The target was a NusG-like N-terminal domain-containing protein from Persicobacter, or possibly one domain of it.

Its sequence: MKAGWHVLYTQSRKEKVVAERLEEVGLEVFLPLHKVLRQWSDRKKWVEVPLFNSYVFVKLEDDQAYLKALNTKGASWFVQFQGDAARVSQQEIDIMRYMIGQEEQIQATEEAFTEGEKVLIQYGPFRDLTAEIVAIQGGQRVLLRIENLGQGLLLNMEQVALKKM

The starting binder, a 90-residue helical miniprotein: MFAILQKLFLFFLFLLLQYKKDMDKEEFDAIQKAFEDAFKEFEEEAKKKKDEEEKQEAEQKYANALLQRFLAMRFAVEKELKKRRRRRRQ

The site combined a hydrophobic stretch, including the target's L51, F52, Y55 and F81, with a helix bearing E92, I95, M96 and M99. The binder covered it with its first and third helices. All the structures and binding effects here came from computation, and none from measurement. Each variant was built on the running best, and every replacement refers to a binder residue.

We begin with L15→F + Y19→F. Both original residues lay against the target's E92, with Y19 also hydrogen bonding to it. The predicted effect was neutral, so the starting design stayed. F15 spread over the target's Q91, E92 and I95 while F19 lost contact, so either the hydrogen bond mattered little or the wider packing offset it.

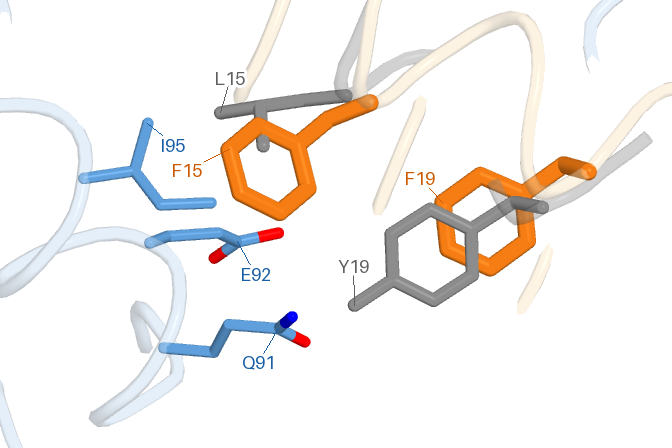
L15→F + Y19→F beside the target's Q91, E92 and I95, with old side chains gray, new ones orange and target residues blue. Only one of the repeated predictions is pictured each time, with dashes for its possible hydrogen bonds; the text follows the consensus of the predictions, so the two can differ.

Next came L13→W + L67→P. L13 had no lasting contact, whereas L67 rested on the target's F52, Y55 and F57. The variant was far inferior by the score, and no reliable binding arrangement emerged. Proline probably disrupted the third helix where it met those aromatic rings.

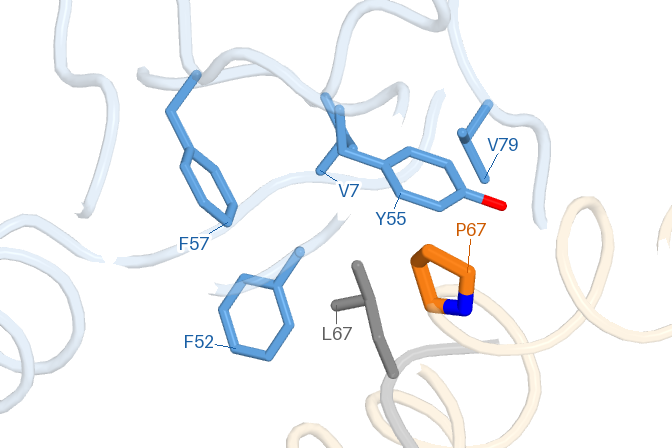
L67→P with the target's V7, F52, Y55 and F57.

In E52→K + L71→I + R74→L + E78→I, the binder's E52 had only grazed the target's L37, and L71 had touched V7, F81 and A86. R74 had met the target's V88, hydrogen bonded to R87's backbone and formed a salt bridge with E92, while E78 had paired with R87. The predicted effect was strongly negative, with placement uncertain. Removing two salt bridges was a plausible cause.

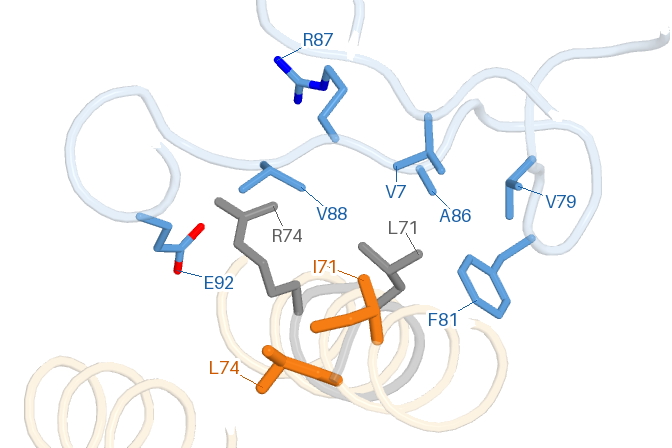
L71→I + R74→L overlaid on the earlier pose, near the target's F81, R87 and E92.

L67→V + R74→H + F75→W changed the leucine on the aromatic patch, the arginine at the target's E92, and a phenylalanine against its F81, Q82 and D84. This was far inferior by the score and could not be placed dependably. Valine is short and histidine mostly uncharged, so both packing and charge pairing may have suffered.

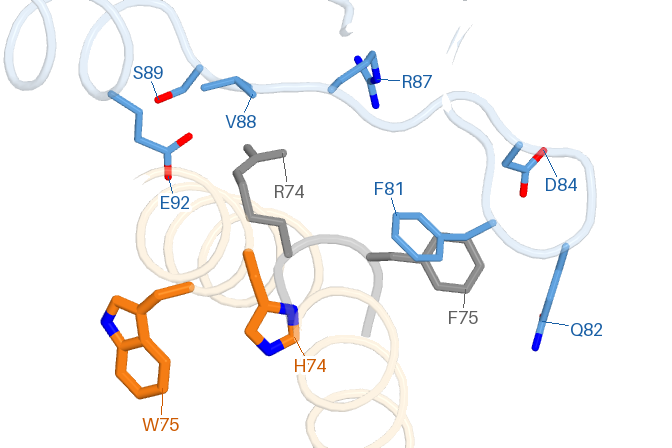
R74→H + F75→W overlaid on the earlier pose, near the target's F81, D84 and E92.

Then came L8→Y + L17→I + Q18→Y + R74→Y. L8 had touched the target's L51 and F52, L17 its N148, and Q18 faintly its L129, while R74 paired with E92. The predicted effect was heavily negative, with no settled pose. Tyrosine cannot supply arginine's charge, although any of the four replacements could have contributed.

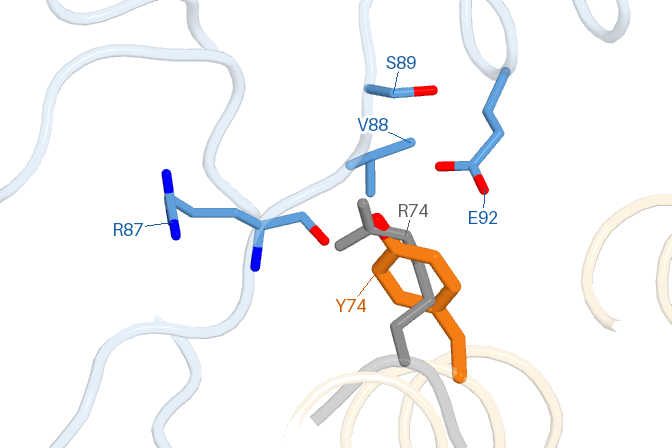
R74→Y overlaid on the earlier pose, beside the target's R87, V88 and E92.

L17→V + Q56→H + R74→L altered the contacts with the target's N148 and E92, along with Q56, which hydrogen bonded to R38 and touched V49. By the score, it was far inferior. The binder shifted, V17 and H56 only brushed the target, and L74 lay against E92 without a salt bridge. Losing these polar anchors probably let it slide.

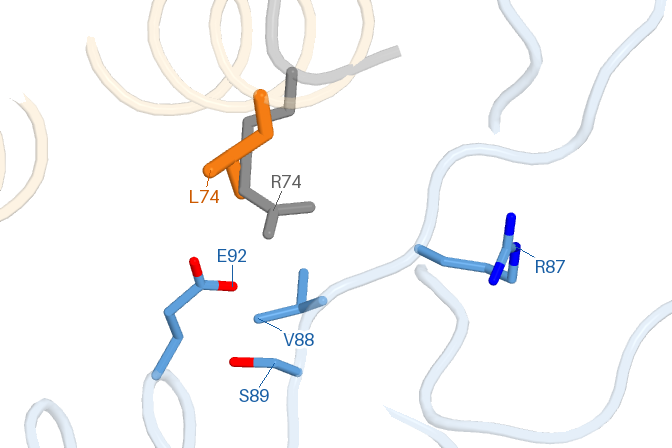
R74→L with the target's R87, V88 and E92.

In Q6→N + L8→Y + F11→M + N64→H, Q6 had been free of the target, L8 had met its L51 and F52, and F11 its I95, M96 and M99. N64 had touched F52, N53 and Y55, hydrogen bonding to N53's backbone. The predicted effect was negative. Y8 kept only L51, M11 traded I95 for L51 and F52, and H64 engaged only Y55. The lost backbone bond and rearranged packing may both have cost something.

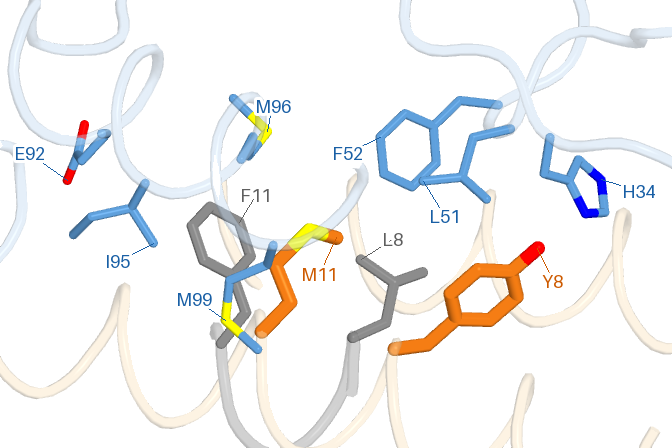
F11→M + L8→Y among the target's L51, F52, I95, M96 and M99.

L13→Q + F70→D replaced a leucine without steady contact and a phenylalanine lying against the target's E92. It proved far inferior by the score, and its position was unresolved. An aspartate so near that glutamate would likely be repelled.

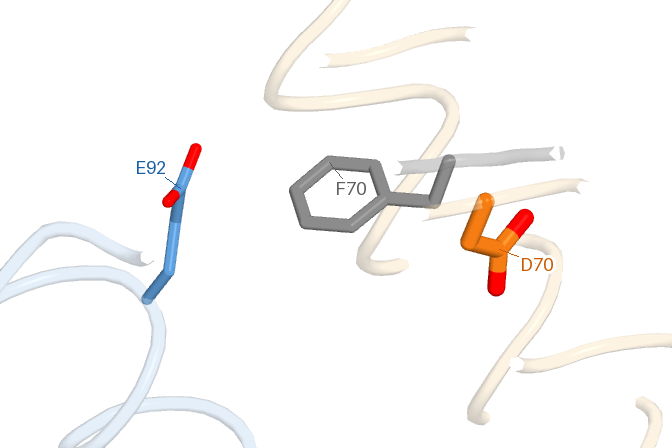
F70→D overlaid on the earlier pose, beside the target's E92.

Q56→L + Q60→M + R74→Q involved three polar residues, bonded respectively to the target's R38, the backbone of P50, and both E92 and the backbone of R87. The predicted effect was sharply negative, leaving no trustworthy pose. Leucine and methionine cannot replace those hydrogen bonds, and glutamine lacks the charge, which together might explain it.

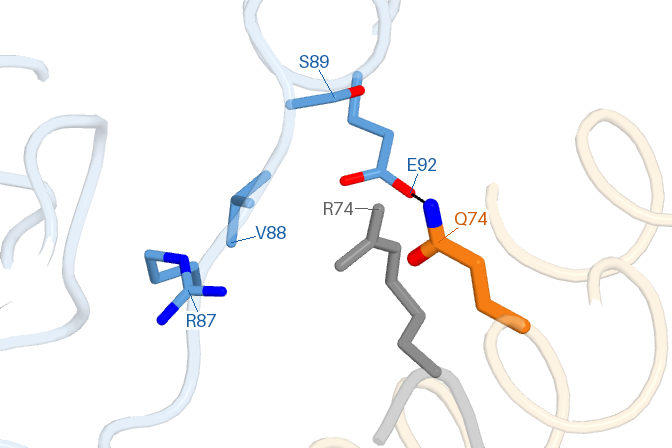
R74→Q with the target's R87, V88 and E92.

With L10→Y + R74→K, the original residues were a leucine on the target's L153 and that same arginine. The predicted effect was positive, and this became the running best. Y10 stayed on L153, and K74 kept both the E92 salt bridge and the R87 backbone bond. Of all the replacements at 74, only lysine preserved the charge, which probably made it acceptable, though the gain could have come from either change.

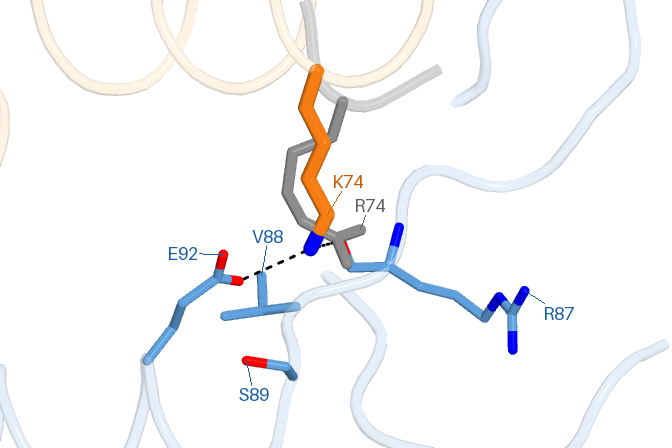
R74→K with the target's R87, V88 and E92.

Next was L13→E + E53→Q + E59→K + Q68→L. The binder's L13 had no steady partner, its E53 and E59 skimmed the target's R13 and H34, and Q68 hydrogen bonded to Y55. By the score it tied with the running best, which stayed. The first three new residues made no lasting contact, and L68 leaned on Y55, perhaps substituting packing for the hydrogen bond.

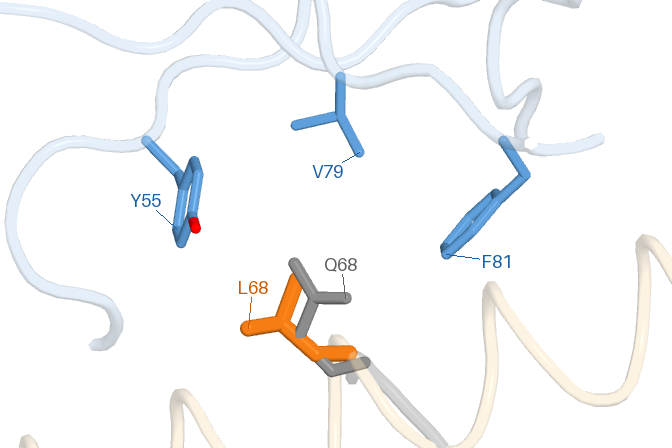
Q68→L with the target's Y55, V79 and F81.

Y19→D + L71→I + K79→H changed residues that hydrogen bonded to the target's E92, touched F81 and A86, and hydrogen bonded to Q82, respectively. The predicted effect was strongly negative. I71 kept its partners, but D19 and H79 had none, and the first helix lost several packing contacts while gaining others. Since phenylalanine had been tolerated at 19, an acid near E92 was one suspect, alongside the lost Q82 bond.

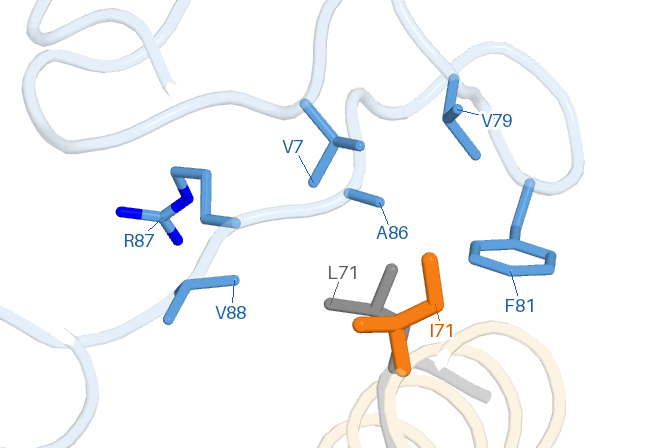
L71→I with the target's V7, F81 and A86.

In L15→S + L67→F + F70→W, L15 and F70 had both touched the target's E92, and L67 its F52, Y55 and F57. This variant was superior by the score and became the running best. S15 hydrogen bonded to E92, F67 added the target's V7, and W70 reached V88. Larger rings probably filled the hydrophobic surface more fully while serine suited the acid, though the three were not tested separately.

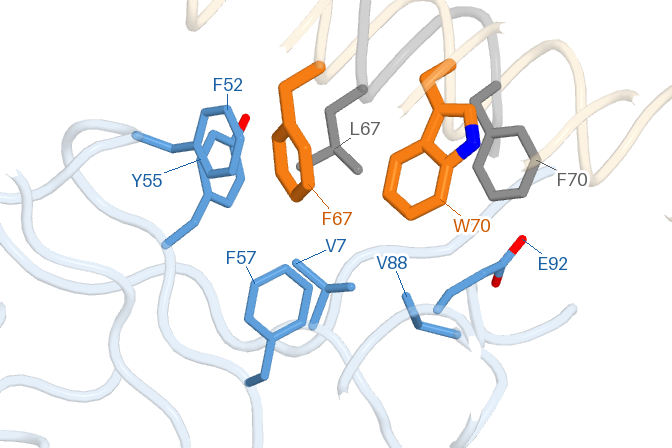
L67→F + F70→W among the target's V7, F52, Y55, F57, V88 and E92.

Then came Y10→T + Q56→Y + A72→W. Y10 had touched the target's G152 and L153, Q56 had hydrogen bonded to R38 and L37's backbone, and A72 had met F81. The predicted effect was negligible, and nothing was kept. T10 contacted M99 and L153, Y56 lay along V36, R38 and V49, and W72 remained on F81, suggesting that these positions accepted varied side chains.

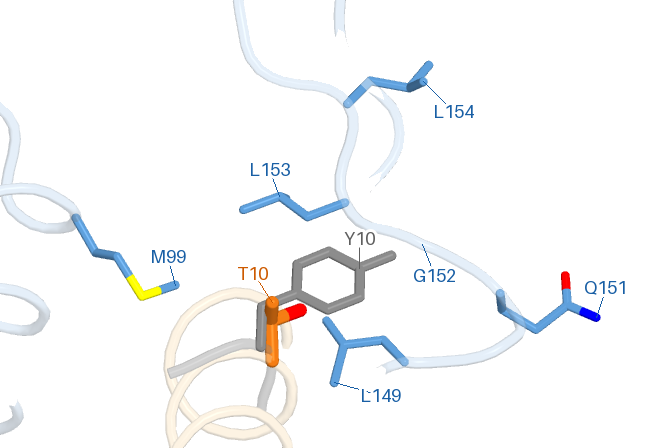
Y10→T with the target's M99, G152 and L153.

F14→W + D22→E replaced a ring touching the target's I95, F126, L129 and I146, and an aspartate with no steady partner. It scored level with the running best and was set aside. E22 stayed free, while W14 kept I95 and F126, gained Q91 and E92, and hydrogen bonded to P125's backbone. It seemed to exchange old contacts for comparable ones.

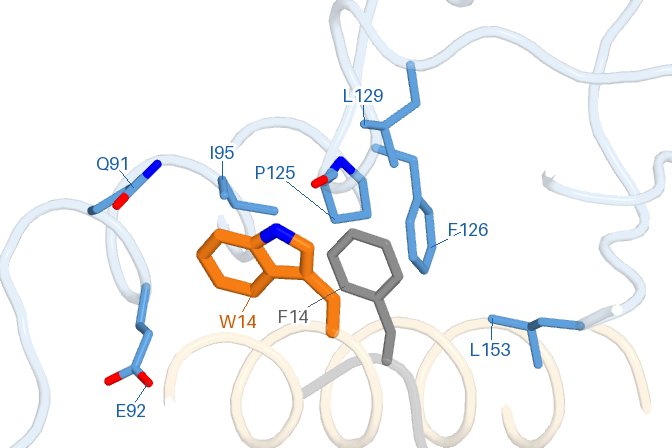
F14→W with the target's Q91, E92, I95, P125 and F126.

I4→L + F14→W + F75→V + K79→R revisited that ring, along with I4 on the target's H34 and L51, F75 on F81, Q82 and D84, and the binder's K79, bonded to Q82. The predicted effect was positive, making this the running best. L4 kept its partners, W14 turned toward L149 and L153, and V75 met F81, D84 and A86. R79 retained Q82 and added a D84 salt bridge and a bond to F81's backbone. That network was a plausible source of the gain, since W14 had brought none in the previous variant.

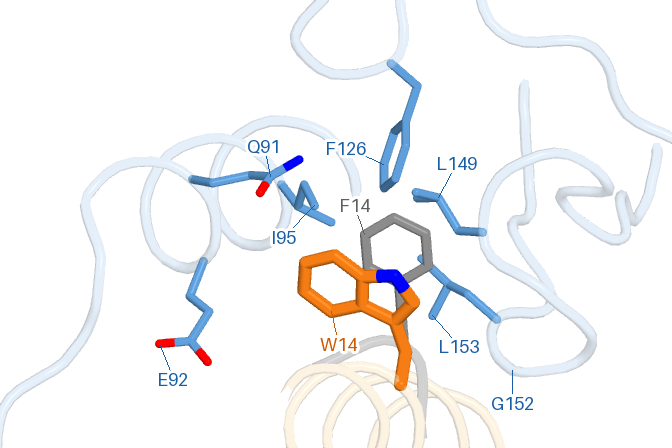
F14→W with the target's Q91, E92, I95, L149 and L153.

L8→I + F67→Y altered two residues that shared the target's F52, with L8 also on L51 and F67 on V7, Y55 and F57. The result was far inferior by the score. The binder moved, and neither new residue held any steady contact. A buried hydroxyl at 67 may have been unwelcome, or isoleucine's branching may have fitted badly at 8.

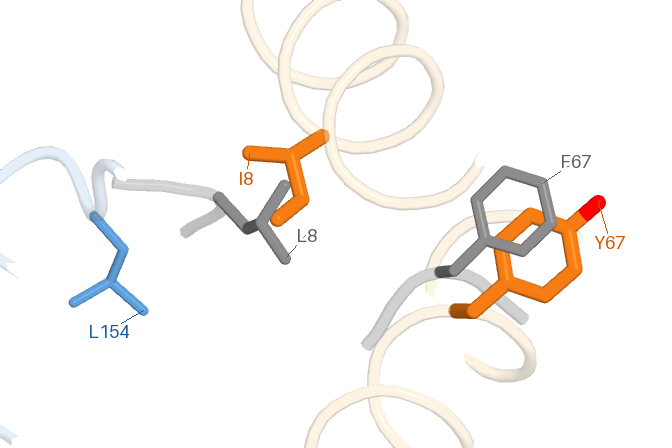
F67→Y + L8→I near the target's L154, with the old binder overlaid on the new pose.

In Q60→S + A72→G, Q60 had touched the target's N53 and hydrogen bonded to H34 and L51's backbone, and A72 had rested on F81. The predicted effect was neutral, so the running best stood. S60 hydrogen bonded to N53, perhaps compensating, and G72 barely reached F81.

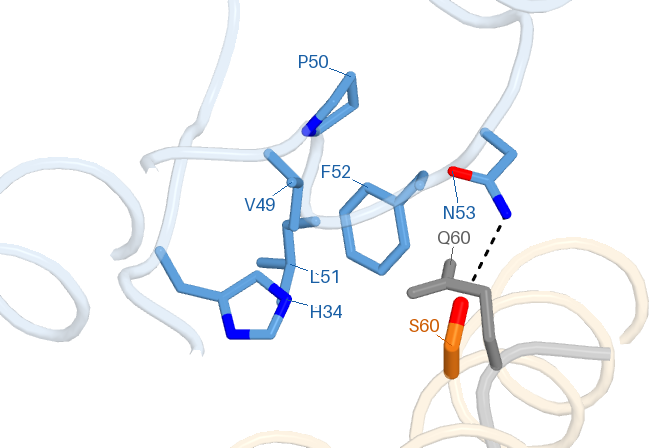
Q60→S with the target's H34, L51 and N53.

The overall best therefore carried I4→L + L10→Y + F14→W + L15→S + L67→F + F70→W + R74→K + F75→V + K79→R. It was far superior to the start by the score, with a confidently predicted interface.

Its sequence: MFALLQKLFYFFLWSLLQYKKDMDKEEFDAIQKAFEDAFKEFEEEAKKKKDEEEKQEAEQKYANALFQRWLAMKVAVERELKKRRRRRRQ

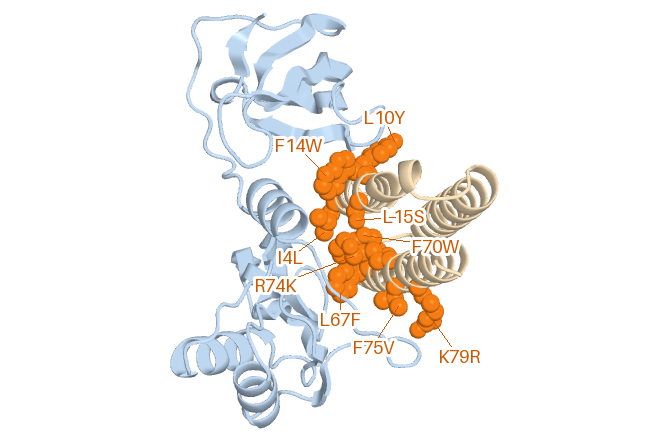
The final complex, with the target pale blue, the binder pale orange, and side chains that differ from the start as orange spheres.

So what did this target want? The predictions favored a hydrophobic center, with the binder's L8 on the target's L51 and F52, F11 on I95, M96 and M99, F67 in the aromatic patch, L71 on V7, F81 and A86, and W70 against V88. Around it they favored partners for the target's acids: a positive charge at binder position 74 and serine at 15 for E92, and arginine at 79 for D84 and Q82. The binder's N64 supplied a backbone hydrogen bond to N53, while positions 10, 14, 60, 68 and 72 were more permissive.

Because the replacements came in groups, individual blame remained an inference. Still, the predictions argued against an uncharged residue at 74, acids at 19 or 70 near the target's E92, proline, valine or tyrosine at 67, and exchanging the leucines at 8 and 71 for isoleucine, or the one at 8 for tyrosine.